Designing a minibinder for a Faecalibacterium JAB domain-containing protein

Target, a JAB domain-containing protein from Faecalibacterium: MNICSEAVIDSIRQGVSNIPPESGGILGGRNDVVTNICLDKGILGKHPCSYTPDTRFLNQKINQWAETGIQFMGMFHVHFGGTESLSEGDKEYIVRIMEVMPKKIGCLYFPVVVMPERKVVAYKAVRNNEKVVIKRDCIKCQGGT

Starting binder: QSEEEESLSSDDLDRRIPGVTEEQREALRRLRRRMKRRLERGEISLMDYVEAVSEFLEELRRLLQQ

The predicted pose of the binder on its target:
Amino acid sequence: MNICSEAVIDSIRQGVSNIPPESGGILGGRNDVVTNICLDKGILGKHPCSYTPDTRFLNQKINQWAETGIQFMGMFHVHFGGTESLSEGDKEYIVRIMEVMPKKIGCLYFPVVVMPERKVVAYKAVRNNEKVVIKRDCIKCQGGT
Amino acid sequence: QSEEEESLSSDDLDRRIPGVTEEQREALRRLRRRMKRRLERGEISLMDYVEAVSEFLEELRRLLQQ
Repeated sequence: MNICSEAVIDSIRQGVSNIPPESGGILGGRNDVVTNICLDKGILGKHPCSYTPDTRFLNQKINQWAETGIQFMGMFHVHFGGTESLSEGDKEYIVRIMEVMPKKIGCLYFPVVVMPERKVVAYKAVRNNEKVVIKRDCIKCQGGT
Repeated sequence: QSEEEESLSSDDLDRRIPGVTEEQREALRRLRRRMKRRLERGEISLMDYVEAVSEFLEELRRLLQQ
């Protein structure tokens, strides 16, 4: 996952809640470089151990980004208890998003902020024909803070 | 480590739902197709699609997990 500045990761790491329910947000950018994030407190869902996105809020933000040439590049959320791996529910959510992305969009990013360490673990979803491959990724900064 | 590498489609996910009837799977496929078409027409947004599918799946799981 390419970021324009360490400030991107700092904003994700520091902006998410360290108490349940899980929070998250969206990634935006251009040319496979993340330049923007939007934090989402989420909605009090049925499952306090999972992130429930505020869909109306996030849709408005994605539309605002599109008006200025910032593309939706994926989503991030919190994991408690030191869990670095994606749950089956996380994988389902990622596959459903990838299903409806334009076919020219071959990759989206799904970092996890692992609590209590606030460690950002990068994941990417890559389109391979009609299927999605989800794999661990690394974070690369294009420039300084 | 590549711990989370997996190759999946939405059809693979629907096929894997334990304990649902074929009628329920077909209802989910029709919902996905209808909502995808609405998304392509600009009638709904990305997160509306994901929410609709997720809510249907949660209801199915609730009925099975009693």

Binding has not been measured; all structures and outcomes here are computed predictions.

1. The first design makes the changes E5I/S45T in the starting binder, our initial reference. Strand residue E5 lies against target V133 and K135, and loop residue S45 against target N59. Predicted affinity is essentially flat, so the reference stays. I5 meets target Y123, I134 and K135 and pairs backbones with I134, while T45 hydrogen-bonds to N59. Contacts lost elsewhere may offset these gains.

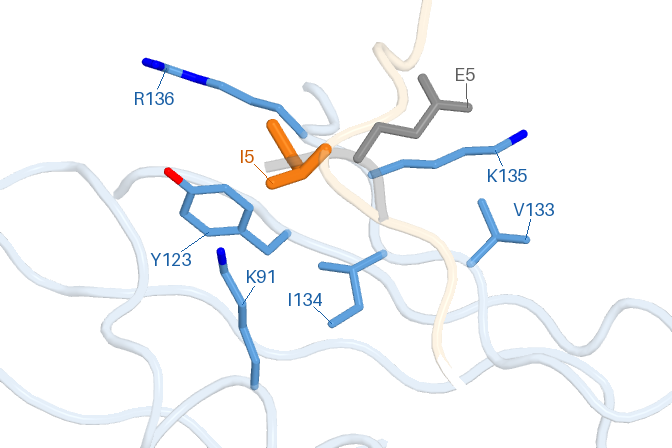
E5I beside target Y123, V133, I134 and K135, with the old side chain gray, the new one orange and target residues blue. Each close-up shows one of several predicted models, with close polar atoms joined by dashes; some don't hold up in repeat predictions, and the text doesn't count them.

2. D14V/Y49D replaces a first-helix salt bridge to target R96 and a third-helix tyrosine that hydrogen-bonds to target E99 and touches V100. Predicted binding deteriorates. The binder cannot be placed reliably, but losing the bridge or bringing an acid near E99 could be responsible.

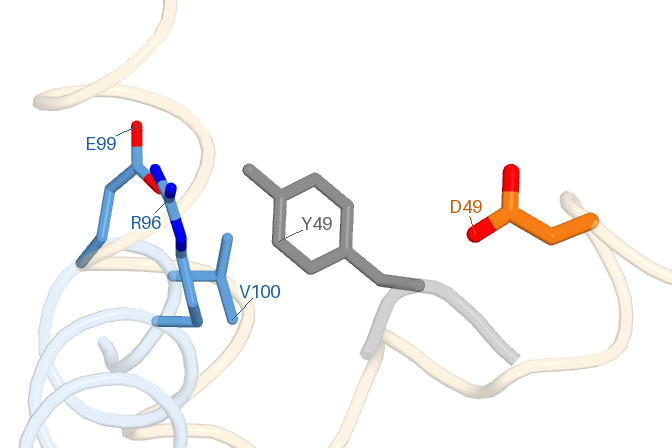
Y49D, laid onto the reference pose, near target R96, E99 and V100.

3. S10W/M47Q alters first-helix S10, which hydrogen-bonds to target R96 and E99, and third-helix M47, which nestles among target T55, L58, N59 and M75. The modelled association is far weaker than in the reference. The pose is uncertain; bulk at a small polar site and an amide in a largely nonpolar pocket are both plausible causes.

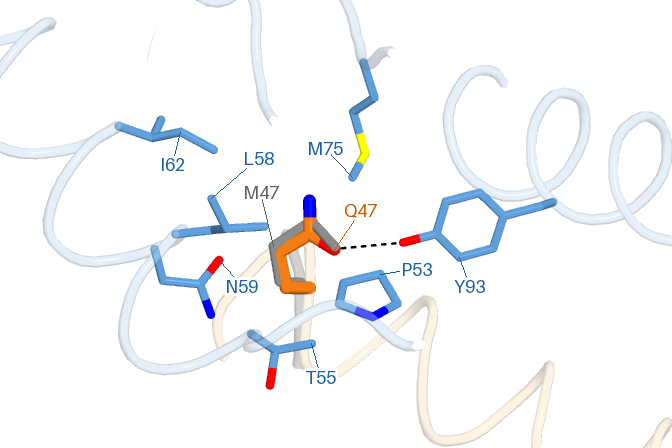
M47Q among target T55, L58, N59 and M75.

4. E4R/L13K/V50L changes three sites: loop residue E4 grazes target I134 and K135, first-helix L13 rests on target E92, V95 and R96, and third-helix V50 meets target Y93. The binder is predicted to hold on more loosely than the reference does. No dependable pose emerges, and the changes' effects cannot be separated.

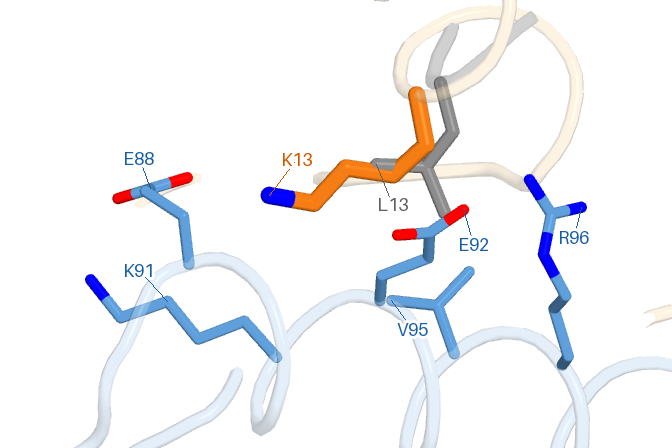
L13K near target E92, V95 and R96.

5. L13K alone replaces the leucine lying against target E92, V95 and R96. Its predicted affinity trails that of the reference by a wide margin. The new contacts are unresolved, but lysine probably suits nonpolar V95 and positive R96 poorly. Why the preceding design suffers less is unclear.

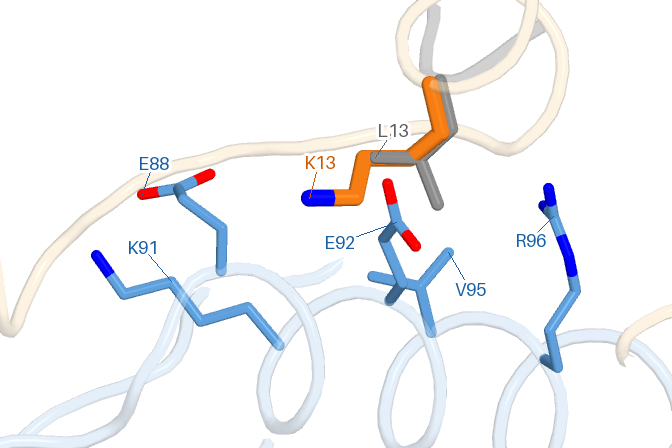
L13K alone, with target E88, K91, E92, V95 and R96.

6. L13A/D48L shortens the same leucine and replaces third-helix D48, a hydrogen-bond partner of target N59. Predicted affinity is down. Without a trustworthy pose, we can only infer that reduced nonpolar contact, the missing hydrogen bond, or both matter.

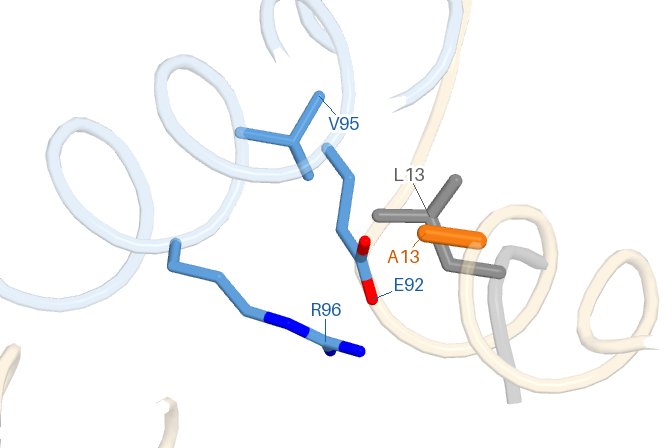
L13A facing target E92, V95 and R96.

7. S45E changes the loop serine that touches target N59 just before the binder's third helix. Predicted binding improves greatly, and this design becomes the reference. E45 keeps the N59 contact and adds a hydrogen bond to target N63. The longer side chain apparently brings an acceptor to an amide that serine cannot reach.

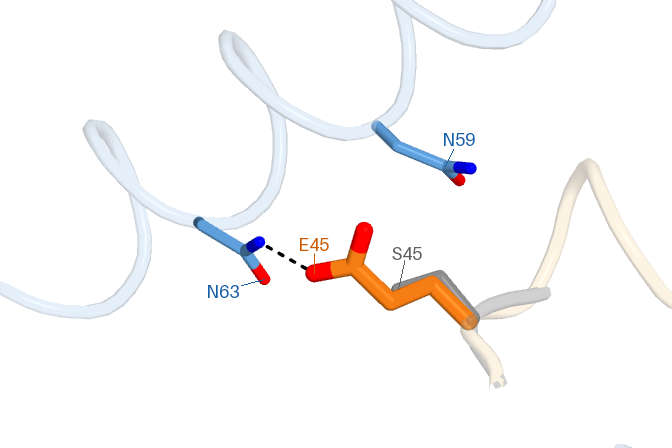
S45E beside target N59 and N63.

8. L57R replaces a third-helix leucine that only brushes target R96. The modelled association is weaker than in the reference. R57 forms a salt bridge with target E92 but also approaches R96, whose repulsion may outweigh that attraction.

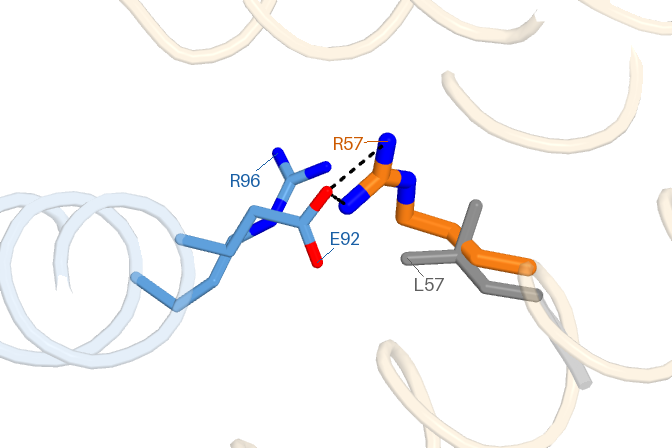
L57R with target E92 and R96.

9. S7Q/L8F/S10E spans the binder's strand and first helix. S7 touches target K131, L8 pairs backbones with target V132, and S10 hydrogen-bonds to target R96 and E99. The binder is expected to hold on far more loosely than the reference does. Q7 shifts to target V133, and F8 keeps the pairing while touching target K91, V95 and I134. However, E10 loses the serine's hydrogen bonds, and binder D12 loses its salt bridge to K131. These polar losses probably outweigh the added packing.

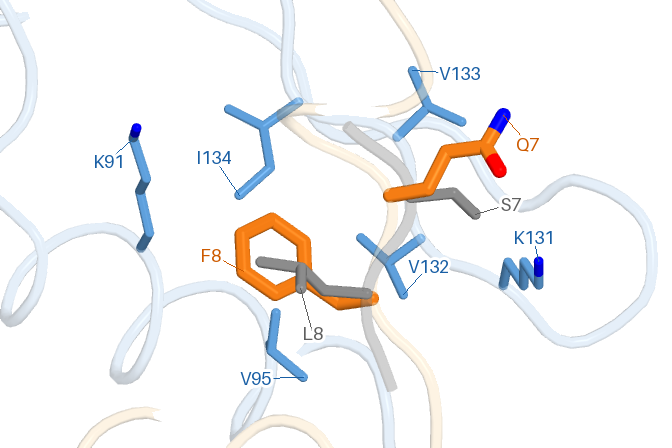
L8F and S7Q near target K91, V95 and K131 through I134.

10. E5D/E45V shortens the strand glutamate lying along target V133 and K135 and replaces the loop glutamate reaching target N59 and N63. The computed affinity falls far short of the reference's. D5 merely skims the target strand, while V45 touches N59 but cannot hydrogen-bond to N63. Both losses may contribute.

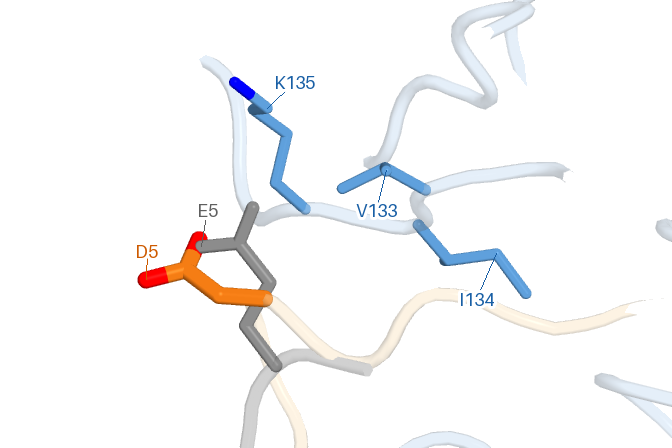
E5D alongside target V133, I134 and K135.

11. L13A/L39Y/E45S trims the leucine on target E92, V95 and R96, enlarges a second-helix residue touching target V100, and returns the partner of target N63 to serine. Predicted affinity is sharply down. Y39 still meets V100, but A13 makes little contact and S45 misses N63. Undoing S45E probably explains much of the drop, although the other changes may add to it.

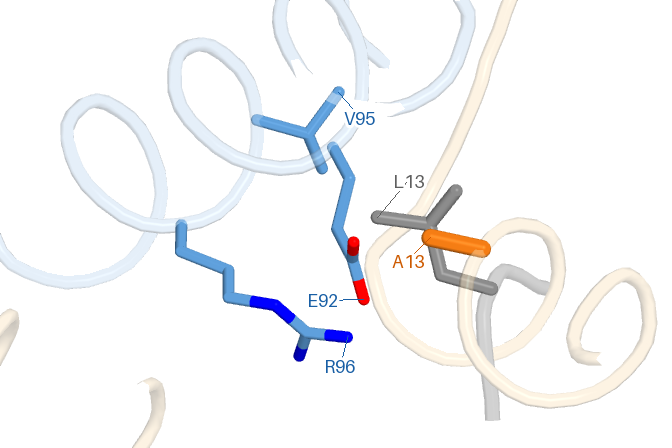
L13A opposite target E92, V95 and R96.

12. D14N/E45N substitutes amides for two binder acids, one bridging to target R96 and the other hydrogen-bonding to target N63. Predicted binding deteriorates greatly. N14 has no lasting target contact, and N45 retains only N59. Polarity alone seems insufficient: charge, reach at position 45, or both are likely to matter.

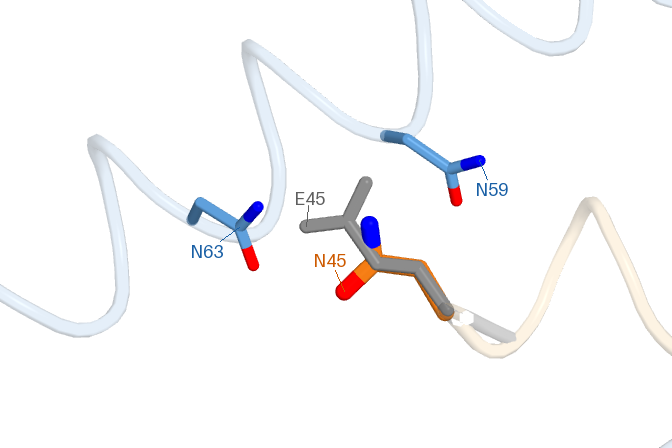
E45N near target N59 and N63.

13. R16P replaces a first-helix arginine in slight contact with target E88. The modelled association is weaker than in the reference. P16 sits against E88, but binder S10 loses its hydrogen bonding to target R96. Proline, which lacks a backbone NH, may disturb the helix carrying both binder residues.

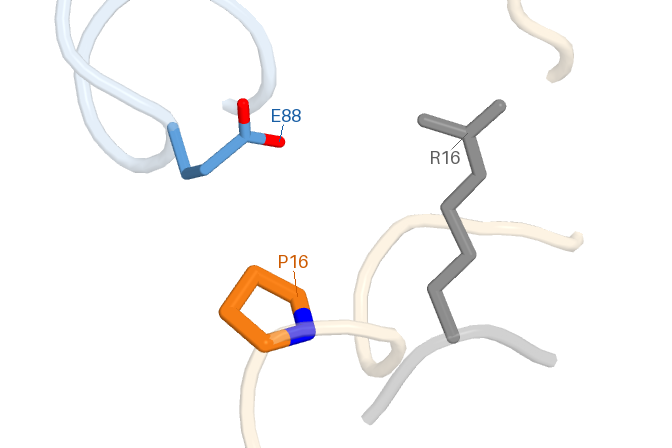
R16P beside target E88, with the old binder laid onto the new pose.

14. R16V/L57W changes two residues with marginal contacts, to target E88 and R96 respectively. The binder is predicted to hold on more tightly than the reference does, and takes its place. V16 makes no persistent target contact, whereas W57 lies against target G89 and E92. Glycine leaves room for a broad ring, so tryptophan is a plausible contributor, though neither change is tested alone.

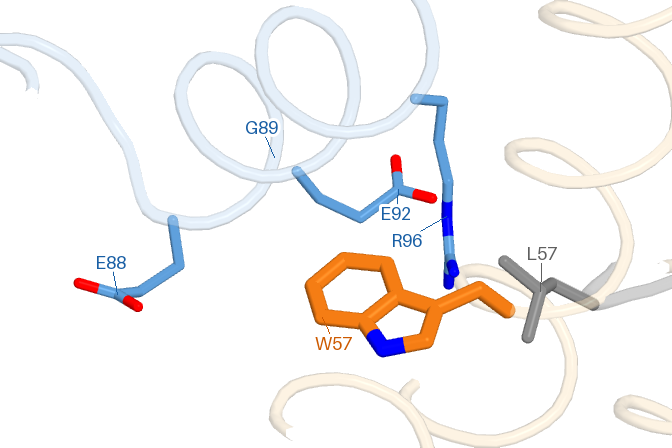
L57W with target E88, G89, E92 and R96.

15. V16R/R25L/K36R restores arginine 16 and alters two second-helix positions. Neither V16 nor R25 steadily contacts the target, and K36 just reaches target E99. The predicted affinity exceeds that of the reference, and all three changes are carried forward. R16 now forms a salt bridge with target E88, despite nearby target K91. R36 hydrogen-bonds to the E99 backbone and leans on target V100, while L25 stays unengaged. The arginines offer a likely explanation, but their shares are unknown.

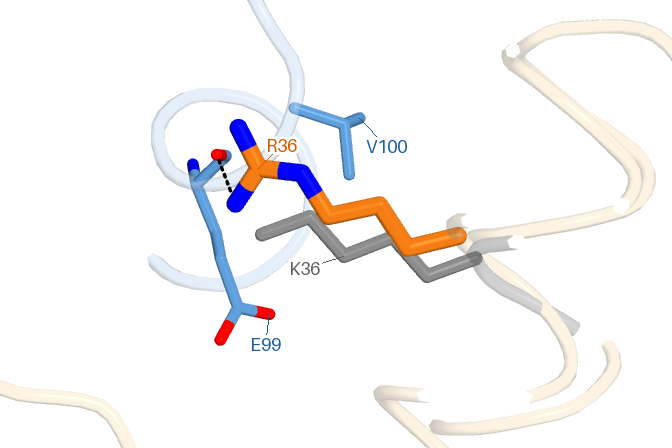
K36R next to target E99 and V100.

16. S54I replaces a third-helix serine that hydrogen-bonds to target E92 and touches Y93. Predicted affinity is down, and the reference stands. I54 contacts target E92, Y93 and R96, but the extra packing apparently fails to compensate for losing a hydroxyl beside charged groups.

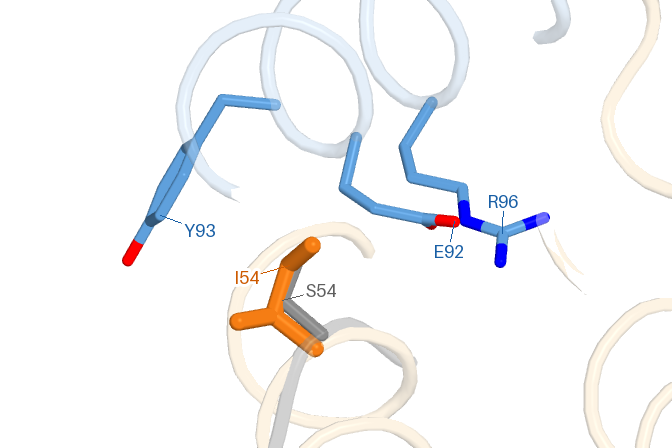
S54I against target E92, Y93 and R96.

The best design overall is design 15. It carries R25L/K36R/S45E/L57W and is predicted to bind far better than the starting binder, with a confidently modelled interface.

Final binder: QSEEEESLSSDDLDRRIPGVTEEQLEALRRLRRRMRRRLERGEIELMDYVEAVSEFWEELRRLLQQ

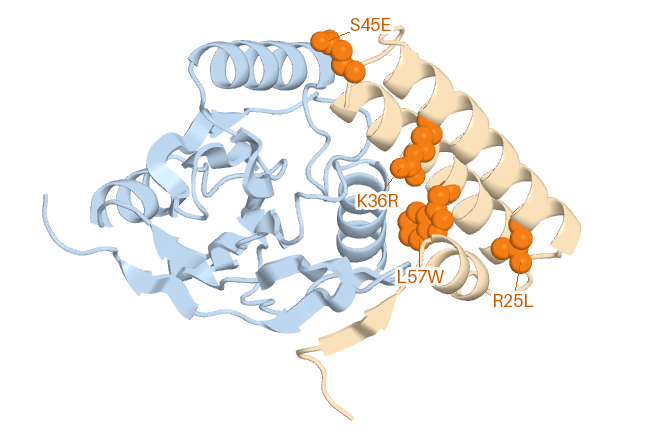
The final complex, with the target pale blue, the binder pale orange and side chains that differ from the start as orange spheres.

For this target, the predictions most clearly favor glutamate at binder position 45, reaching target N63, and leucine at 13, against the target helix around E92. Combined changes give less direct support for methionine at 47 near target L58 and M75, tryptophan at 57 over target G89, and arginines at 16 and 36 for target E88 and the E99 backbone. They also favor keeping binder S10, D14 and Y49 as polar partners for target R96 and E99. The binder's strand completes the modelled interface by pairing with target V132 and I134.

The predictions disfavor lysine at binder position 13, proline at 16, arginine at 57 beside target R96, and isoleucine in place of the hydrogen-bonding S54. Added contacts appear to help little when they bring like charges together at position 57 or cost an existing polar interaction.